# Editing a minibinder against a TetR family regulator

The target, a TetR family transcriptional regulator from Gammaproteobacteria: MTTQSQESRRIVASLAHRVGPNADSARIAQALATTLQDMDAALAPIIGNQGVVALYRRSLHLCTARHPQFAATCASVPASMDVLALGSVLVEQSDADALLFSEVMLTIFYELLTTLIGPSLTARLLRDVWGPSLSDTPSQEISP

The starting binder, 64 residues long: SSRRERARALMRRNIRKIMRYLDRLAGGGLSERERRRIRRKLEELIEENNEIMVELLEEEEAAQ

Backbone model:
Amino acid sequence: MTTQSQESRRIVASLAHRVGPNADSARIAQALATTLQDMDAALAPIIGNQGVVALYRRSLHLCTARHPQFAATCASVPASMDVLALGSVLVEQSDADALLFSEVMLTIFYELLTTLIGPSLTARLLRDVWGPSLSDTPSQEISP
Amino acid sequence: SSRRERARALMRRNIRKIMRYLDRLAGGGLSERERRRIRRKLEELIEENNEIMVELLEEEEAAQ
Repeated sequence: MTTQSQESRRIVASLAHRVGPNADSARIAQALATTLQDMDAALAPIIGNQGVVALYRRSLHLCTARHPQFAATCASVPASMDVLALGSVLVEQSDADALLFSEVMLTIFYELLTTLIGPSLTARLLRDVWGPSLSDTPSQEISP
Repeated sequence: SSRRERARALMRRNIRKIMRYLDRLAGGGLSERERRRIRRKLEELIEENNEIMVELLEEEEAAQ
């Protein structure tokens, strides 16, 4: 089933849309922090604050396990869900590394959640996190 | 394992209940008493999901 891969590409596209072309590491860090805060707001009322923290911590761990080039980056990040601290670490990285890390981190987070609750619920719970990034009309409901 | 599958199924069922309760709160037409009752049920379901999430993620780490 390739549906999970398609959803991961939507996540990467949504992040790319938020950052814009040629973004520096500071803008990338802010986009990641905002996205993680949006994910927390969407998920905490469903799986609890500790559930989201556990998902975040496991995602950081898997990021280093699958992509050893990020081991130093992830070691500097607190195990708590402190997205601003994560952003501060990313600002010290190259633009390319900050973007790659952000894409990998969000992809792993989504894949892990999908493994636990299935693709249908994952897509439904996170729809508002990146759904508007693919359409600029939902906030403009003046038209019929 | 069968235990892991049952935990996922329970969590999925709880999530569907939570989403329905959240829709009812957003929809209006509820008394303050009913809203408080729904919020208490939400807290219980969310707490259970919280525990399931932590346990499943610990099991996944052990499988690494």

The site is mostly helical. The target's P45, I46, I47, L55, L112, L116, I117, L121 and L125 offer a hydrophobic surface, bordered by the polar Q50, R58 and R124. Two binder helices lie against it.

All structures and outcomes here are computed predictions, with no binding measured. Each round edits the template, the highest-ranked design up to that point, and is compared with it.

## Round 1: R12M and V54F

What comes of placing methionine in the first helix and phenylalanine in the second?

The design ranks far worse. In the template, R12 lies against the target's I117 and L121, and V54 against its Q50. The variant has no reliable placement, so its contacts are unknown. Phenylalanine may be too bulky here, but either edit could be responsible.

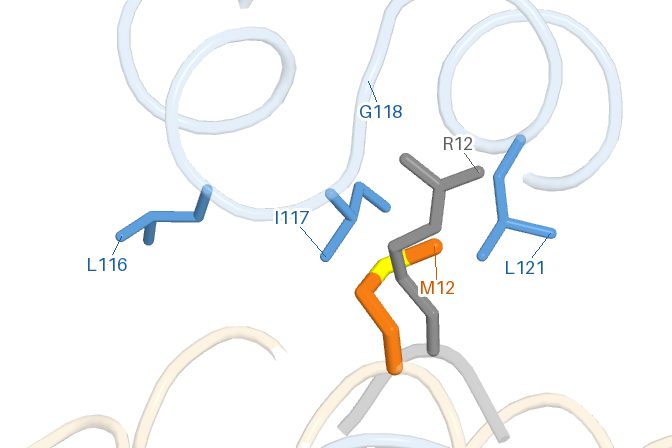
R12M near the target's L116, I117, G118 and L121, with the old side chain gray, the new one orange and target residues blue. The close-ups each come from a single predicted structure, whose polar contacts are dashed; the text counts only contacts that most of the models share.

## Round 2: I15T and R16A

How does the first helix respond to smaller side chains at two neighboring positions?

It ranks far worse, and the complex becomes uncertain. The binder's I15 reaches the target's I46, I117, L121 and L125, while R16 rests on L121. Threonine probably suits these greasy neighbors poorly, and alanine lacks arginine's reach.

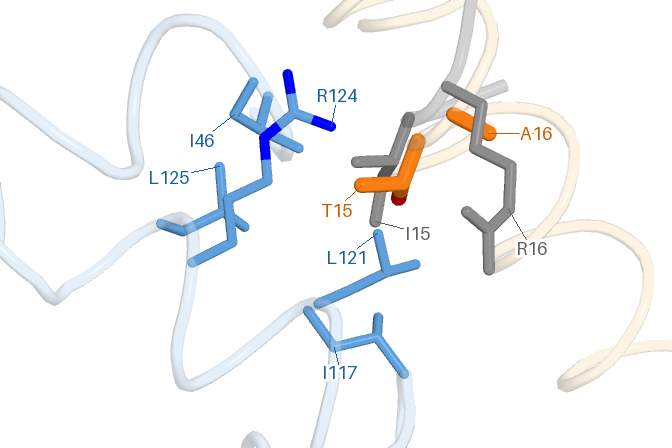
I15T and R16A with the target's I46, I117, L121, R124 and L125.

## Round 3: R4Q and M11G

What follows from glutamine and glycine early in the first helix?

The result ranks far worse, with no dependable binding position. R4 has no consistent target contact, whereas M11 covers the target's L116 and I117. Glycine removes that cover and tends to loosen helices, making M11G the likelier cause.

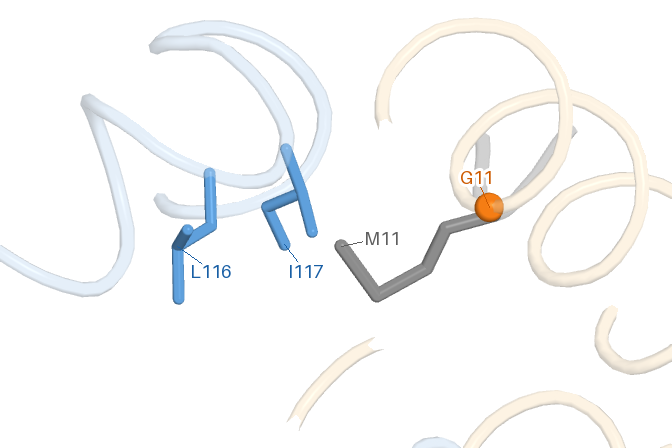
M11G beside the target's L116 and I117.

## Round 4: M53V and L57Q

How does the second helix fare with valine and glutamine on its target-facing side?

This pair ranks far worse. M53 normally spans the target's I47, G51, L55 and L116, and L57 meets its A54, L55, R58, L112 and L116. The variant's placement is unresolved, plausibly because valine is too short or glutamine too polar.

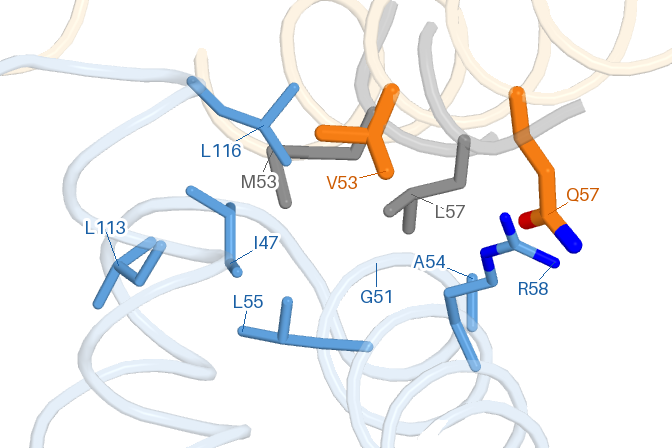
M53V and L57Q, overlaid on the earlier design's pose, near the target's I47, L55, R58 and L116.

## Round 5: I15Q and I46V

What happens when one binder isoleucine turns polar and another loses a methyl group?

The variant ranks far worse and cannot be placed with confidence. The binder's I46 sits against the target's P45 and I46, and valine keeps its branched, nonpolar character. Glutamine at 15 is the sharper change, probably burying an amide among hydrophobic side chains.

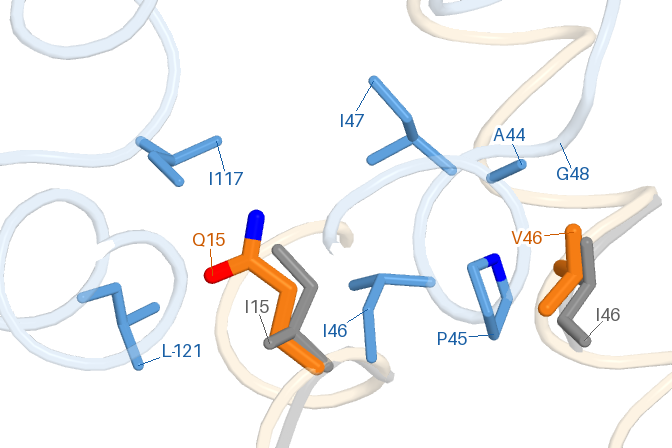
I15Q and I46V, overlaid on the earlier design's pose, near the target's P45, I46, I117 and L121.

## Round 6: R16Q and N49D

What is the effect of removing a positive charge and adding a negative one?

The design ranks worse. Q16 only grazes the target's L121, where arginine made fuller contact. The binder's N49 had a hydrogen bond to the backbone of target I46 and touched I47, but D49 merely brushes I46. The binder's N50 also loses its bond to the backbone of target Q50. Aspartate lacks asparagine's side-chain hydrogen donor, which may explain part of the decline.

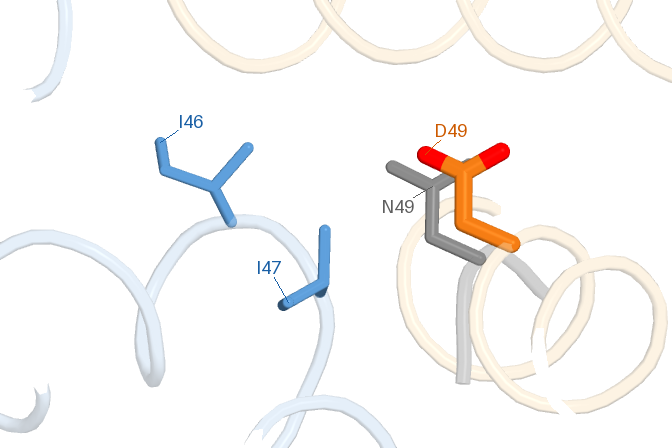
N49D beside the target's I46 and I47.

## Round 7: L56M and E61D

How do two chemically conservative swaps in the second helix turn out?

They rank far worse, leaving no trustworthy complex. L56 touches the target's L116, and E61 its R58. Methionine is more flexible than leucine and aspartate shorter than glutamate, but the contacts do not explain so large a drop.

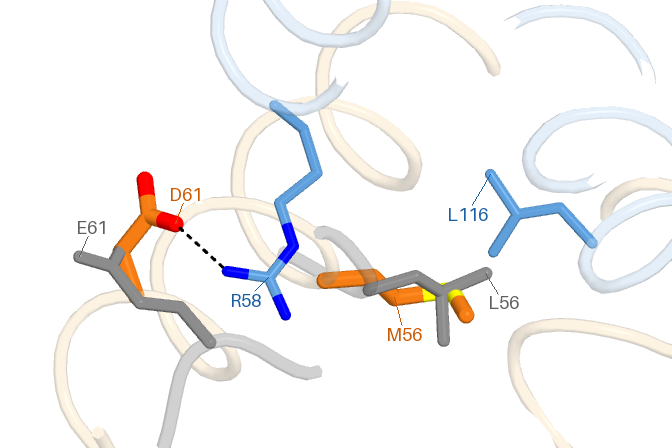
E61D and L56M with the target's R58 and L116.

## Round 8: L56F and L57Y

What do aromatic rings do in place of two adjacent leucines?

The aromatic version ranks far worse. Both leucines meet the target's L116, and L57 also lies by its A54, L55 and R58. No credible placement emerges, perhaps because rigid rings crowd this surface.

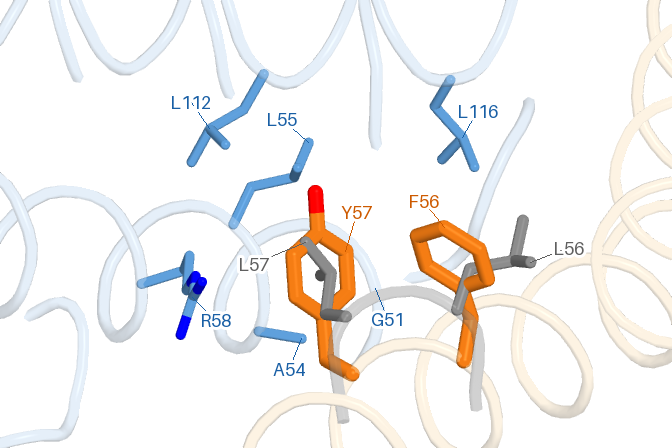
L57Y and L56F near the target's A54, L55, R58, L112 and L116.

## Round 9: R12N and E60Q

How does the binder fare when two charged residues become amides?

It ranks far worse, and its position is unsettled. Asparagine may be too short to follow R12 along the target's I117 and L121. E60 only skims the target's R58, L112 and L116, though its charge could still attract R58.

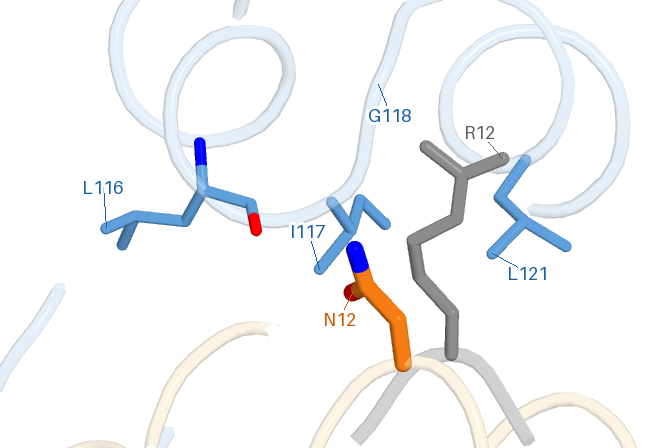
R12N beside the target's L116, I117, G118 and L121.

## Round 10: R12Y and I46L

What results from a ring at binder position 12 and different branching at 46?

The combination ranks far worse, without a reliable arrangement on the target. Tyrosine replaces a flexible chain beside the target's I117 and L121, and leucine reshapes the side chain facing its P45 and I46. Either could be a mismatch of shape.

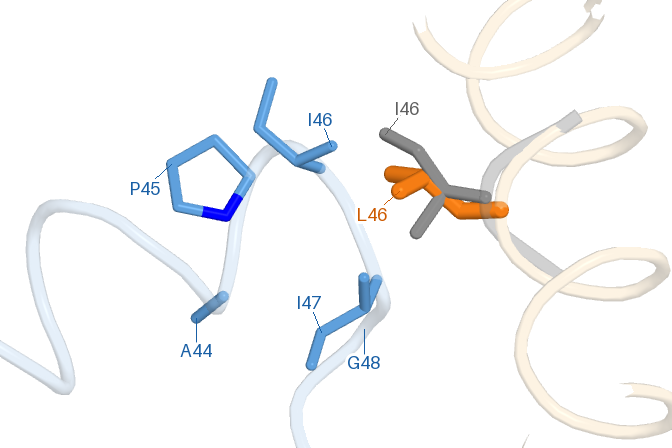
The binder's I46L with the target's A44, P45, I46, I47 and G48.

## Round 11: N49E and E60D

What happens with glutamate at binder position 49 and aspartate at 60?

This design ranks far worse and has no dependable pose. Like aspartate, glutamate lacks the donor that N49 presumably offers the backbone of target I46. The shorter D60 may also sit farther from the target's R58.

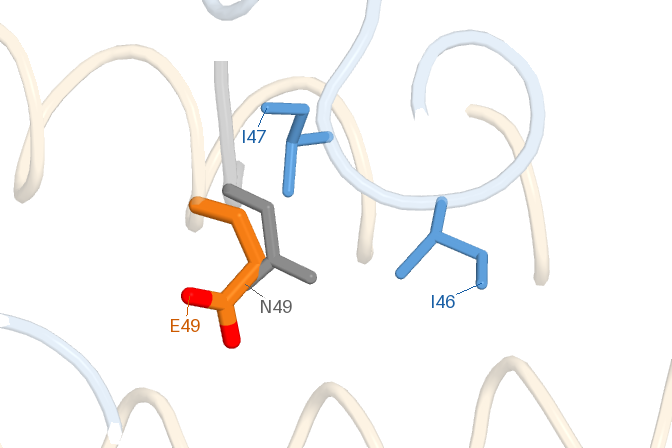
N49E beside the target's I46 and I47.

## Round 12: L57F and E60D

How does phenylalanine at 57 work alongside aspartate at 60?

The pair ranks far worse, and the interface is undefined. Phenylalanine keeps a hydrophobic group for the target's L55, L112 and L116, so its shape may be at fault. However, E60D is present again and could account for the loss.

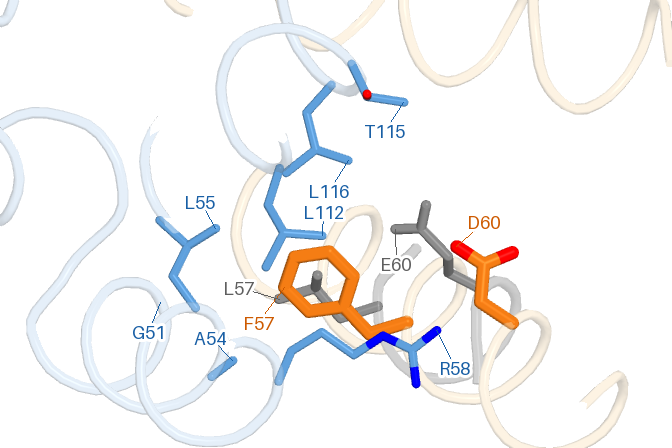
L57F and E60D near the target's L55, R58, L112, T115 and L116.

## Round 13: R8F and L57G

What follows when one helix gains a ring and the other loses a side chain?

The outcome ranks far worse, with no convincing placement. R8 and L57 both touch the target's L116. Glycine gives up all of L57's side-chain packing, a likely cost, while the effect of F8 cannot be separated.

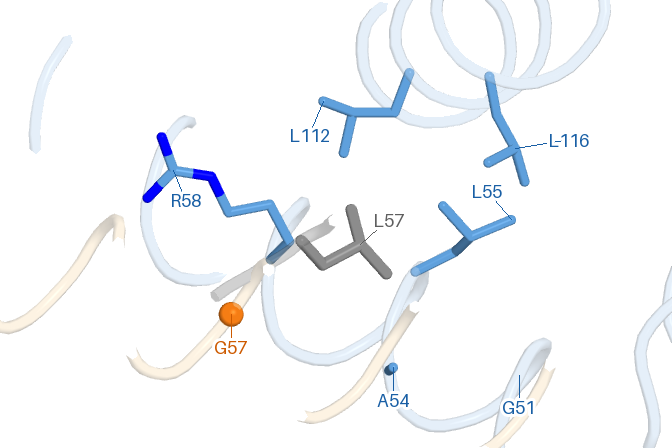
L57G near the target's A54, L55, R58, L112 and L116.

## Round 14: R12Q and I46V

How does glutamine at binder position 12 combine with valine at 46?

The design ranks far better and becomes the template. Q12 still lies against the target's I117 and L121, and V46 against its P45 and I46, so the contacts do not explain the gain. Glutamine keeps a flexible stem without arginine's charge, and valine may fit more comfortably, but neither is tested alone. This success with V46 does point toward I15Q as the trouble in round 5.

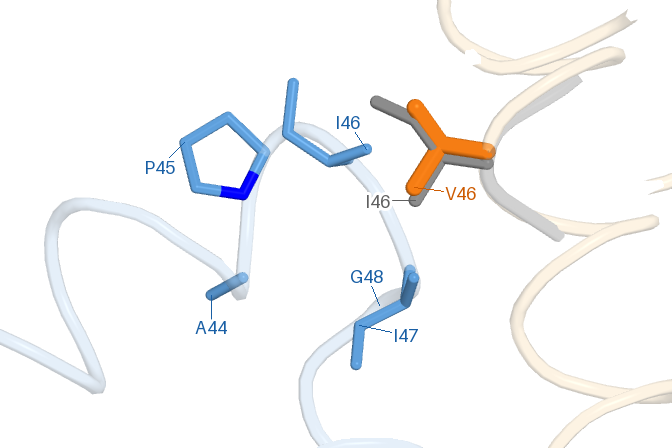
The binder's I46V with the target's A44, P45, I46, I47 and G48.

## Round 15: R8A and M11Y

With Q12 and V46 carried forward, what do alanine and tyrosine do in the first helix?

They rank far worse, and the placement becomes doubtful. In this template, R8 forms a hydrogen bond to the backbone of target T115, which alanine's side chain cannot make. Tyrosine may also fit less well than methionine against the target's L116 and I117.

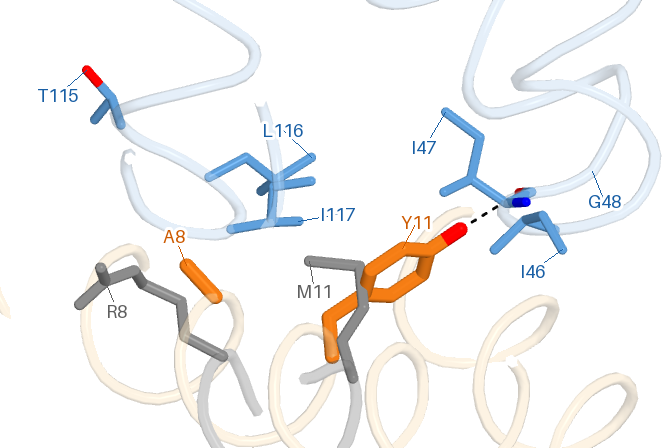
M11Y and R8A near the target's I47, T115, L116 and I117.

## Round 16: N50Q and L57V

What comes of lengthening an amide and shortening a hydrophobic side chain?

The variant ranks far worse. The binder's Q50 keeps its main-chain hydrogen bond to target I47 and its contacts with target G48 and Q50, but its other backbone partners shift from the target's Q50 and G51 to N49 and Q50. V57 still touches the target's A54 and R58 but loses L55 and L116. Either the shifted bond or the thinner packing could be costly.

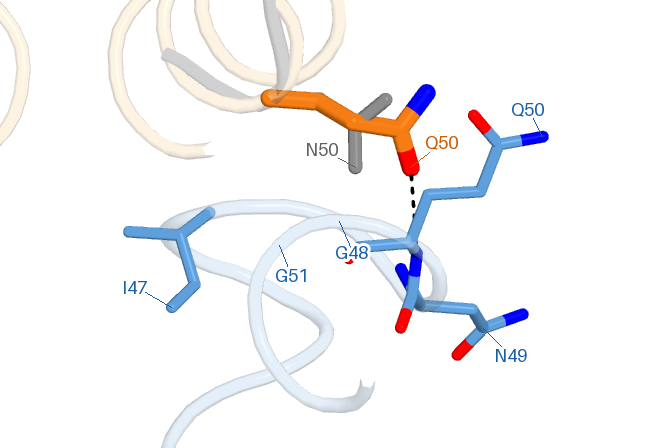
The binder's N50Q with the target's I47, G48, N49, Q50 and G51.

## Round 17: N50L and E61G

How does the second helix respond to leucine and glycine in place of two polar residues?

It ranks far worse, with no reliable pose. Leucine cannot reproduce the side-chain hydrogen bonding of the binder's N50 to the backbone of target Q50 and G51. Glycine also removes the side chain that met the target's R58. Both losses may contribute.

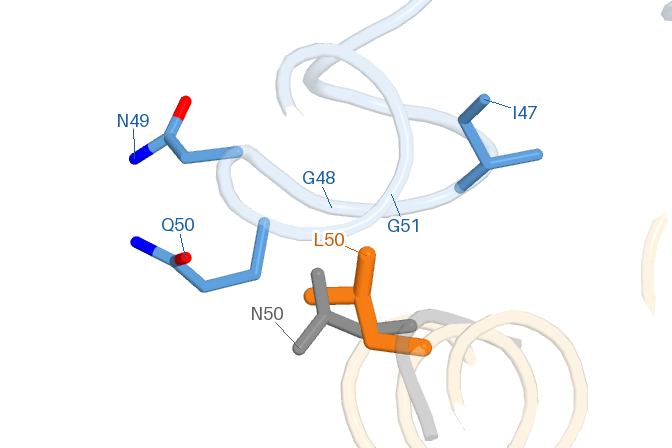
N50L, overlaid on the earlier design's pose, near the target's I47, G48, Q50 and G51.

## Round 18: M19L and L22K

What is the effect of leucine at 19 and lysine at 22 in the first helix?

The design ranks better and becomes the template. L19 keeps methionine's contacts with the target's R124 and L125. L22 only brushed the target's I46, and K22 lightly touches its P45 and I46, an edge position where a charge can probably stay in water. The binder's L57 regains contact with target L112. The gain may reflect a small settling of the interface, and belongs to the pair.

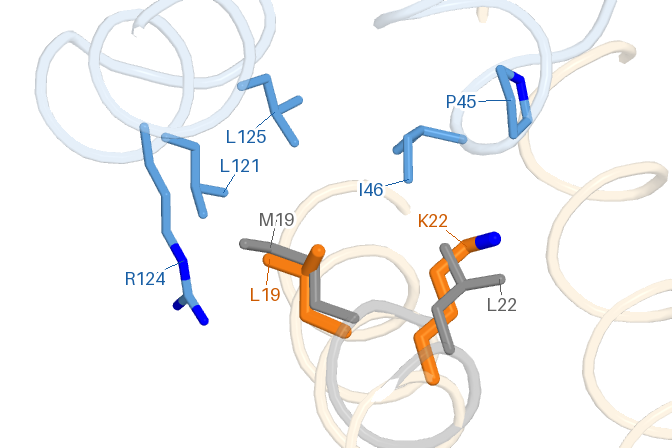
M19L and L22K with the target's P45, I46, L121, R124 and L125.

## What this target wants from a binder

The best design overall carries R12Q, M19L, L22K and I46V: SSRRERARALMQRNIRKILRYKDRLAGGGLSERERRRIRRKLEELVEENNEIMVELLEEEEAAQ

It ranks far better than the start, with a confidently predicted interface. Its E60 forms a salt bridge with the target's R58, which its Q64 also touches.

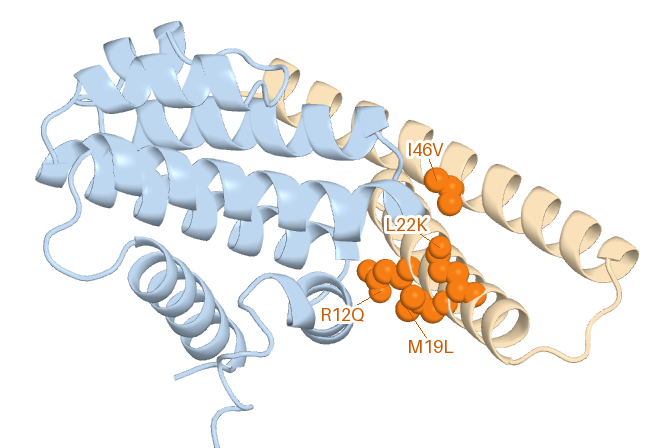
The whole final complex, with the target pale blue, the binder pale orange and side chains that differ from the start as orange spheres.

Because the edits come in pairs, preferences at single positions are inferences. The predictions favor nonaromatic hydrophobic side chains across the center. In the first helix, M11, I15, I18 and L19 together cover the target's I46, L116, I117, L121 and L125. In the second, V46 meets the target's P45 and I46, while M53, L56 and L57 gather around its L116.

The predictions also favor asparagine at binder positions 49 and 50, bonded to the target's backbone between I46 and G51. Around the rim, they favor glutamine at 12 together with V46, lysine at 22 together with L19, and keeping R8, R16, E60 and E61.

The changes to avoid, all seen in lower-ranked designs, are polar residues at 15 or 57, acids at 49, replacements for N50, shorter side chains at 53, 57, 60 or 61, and new glycines or aromatic rings at the interface.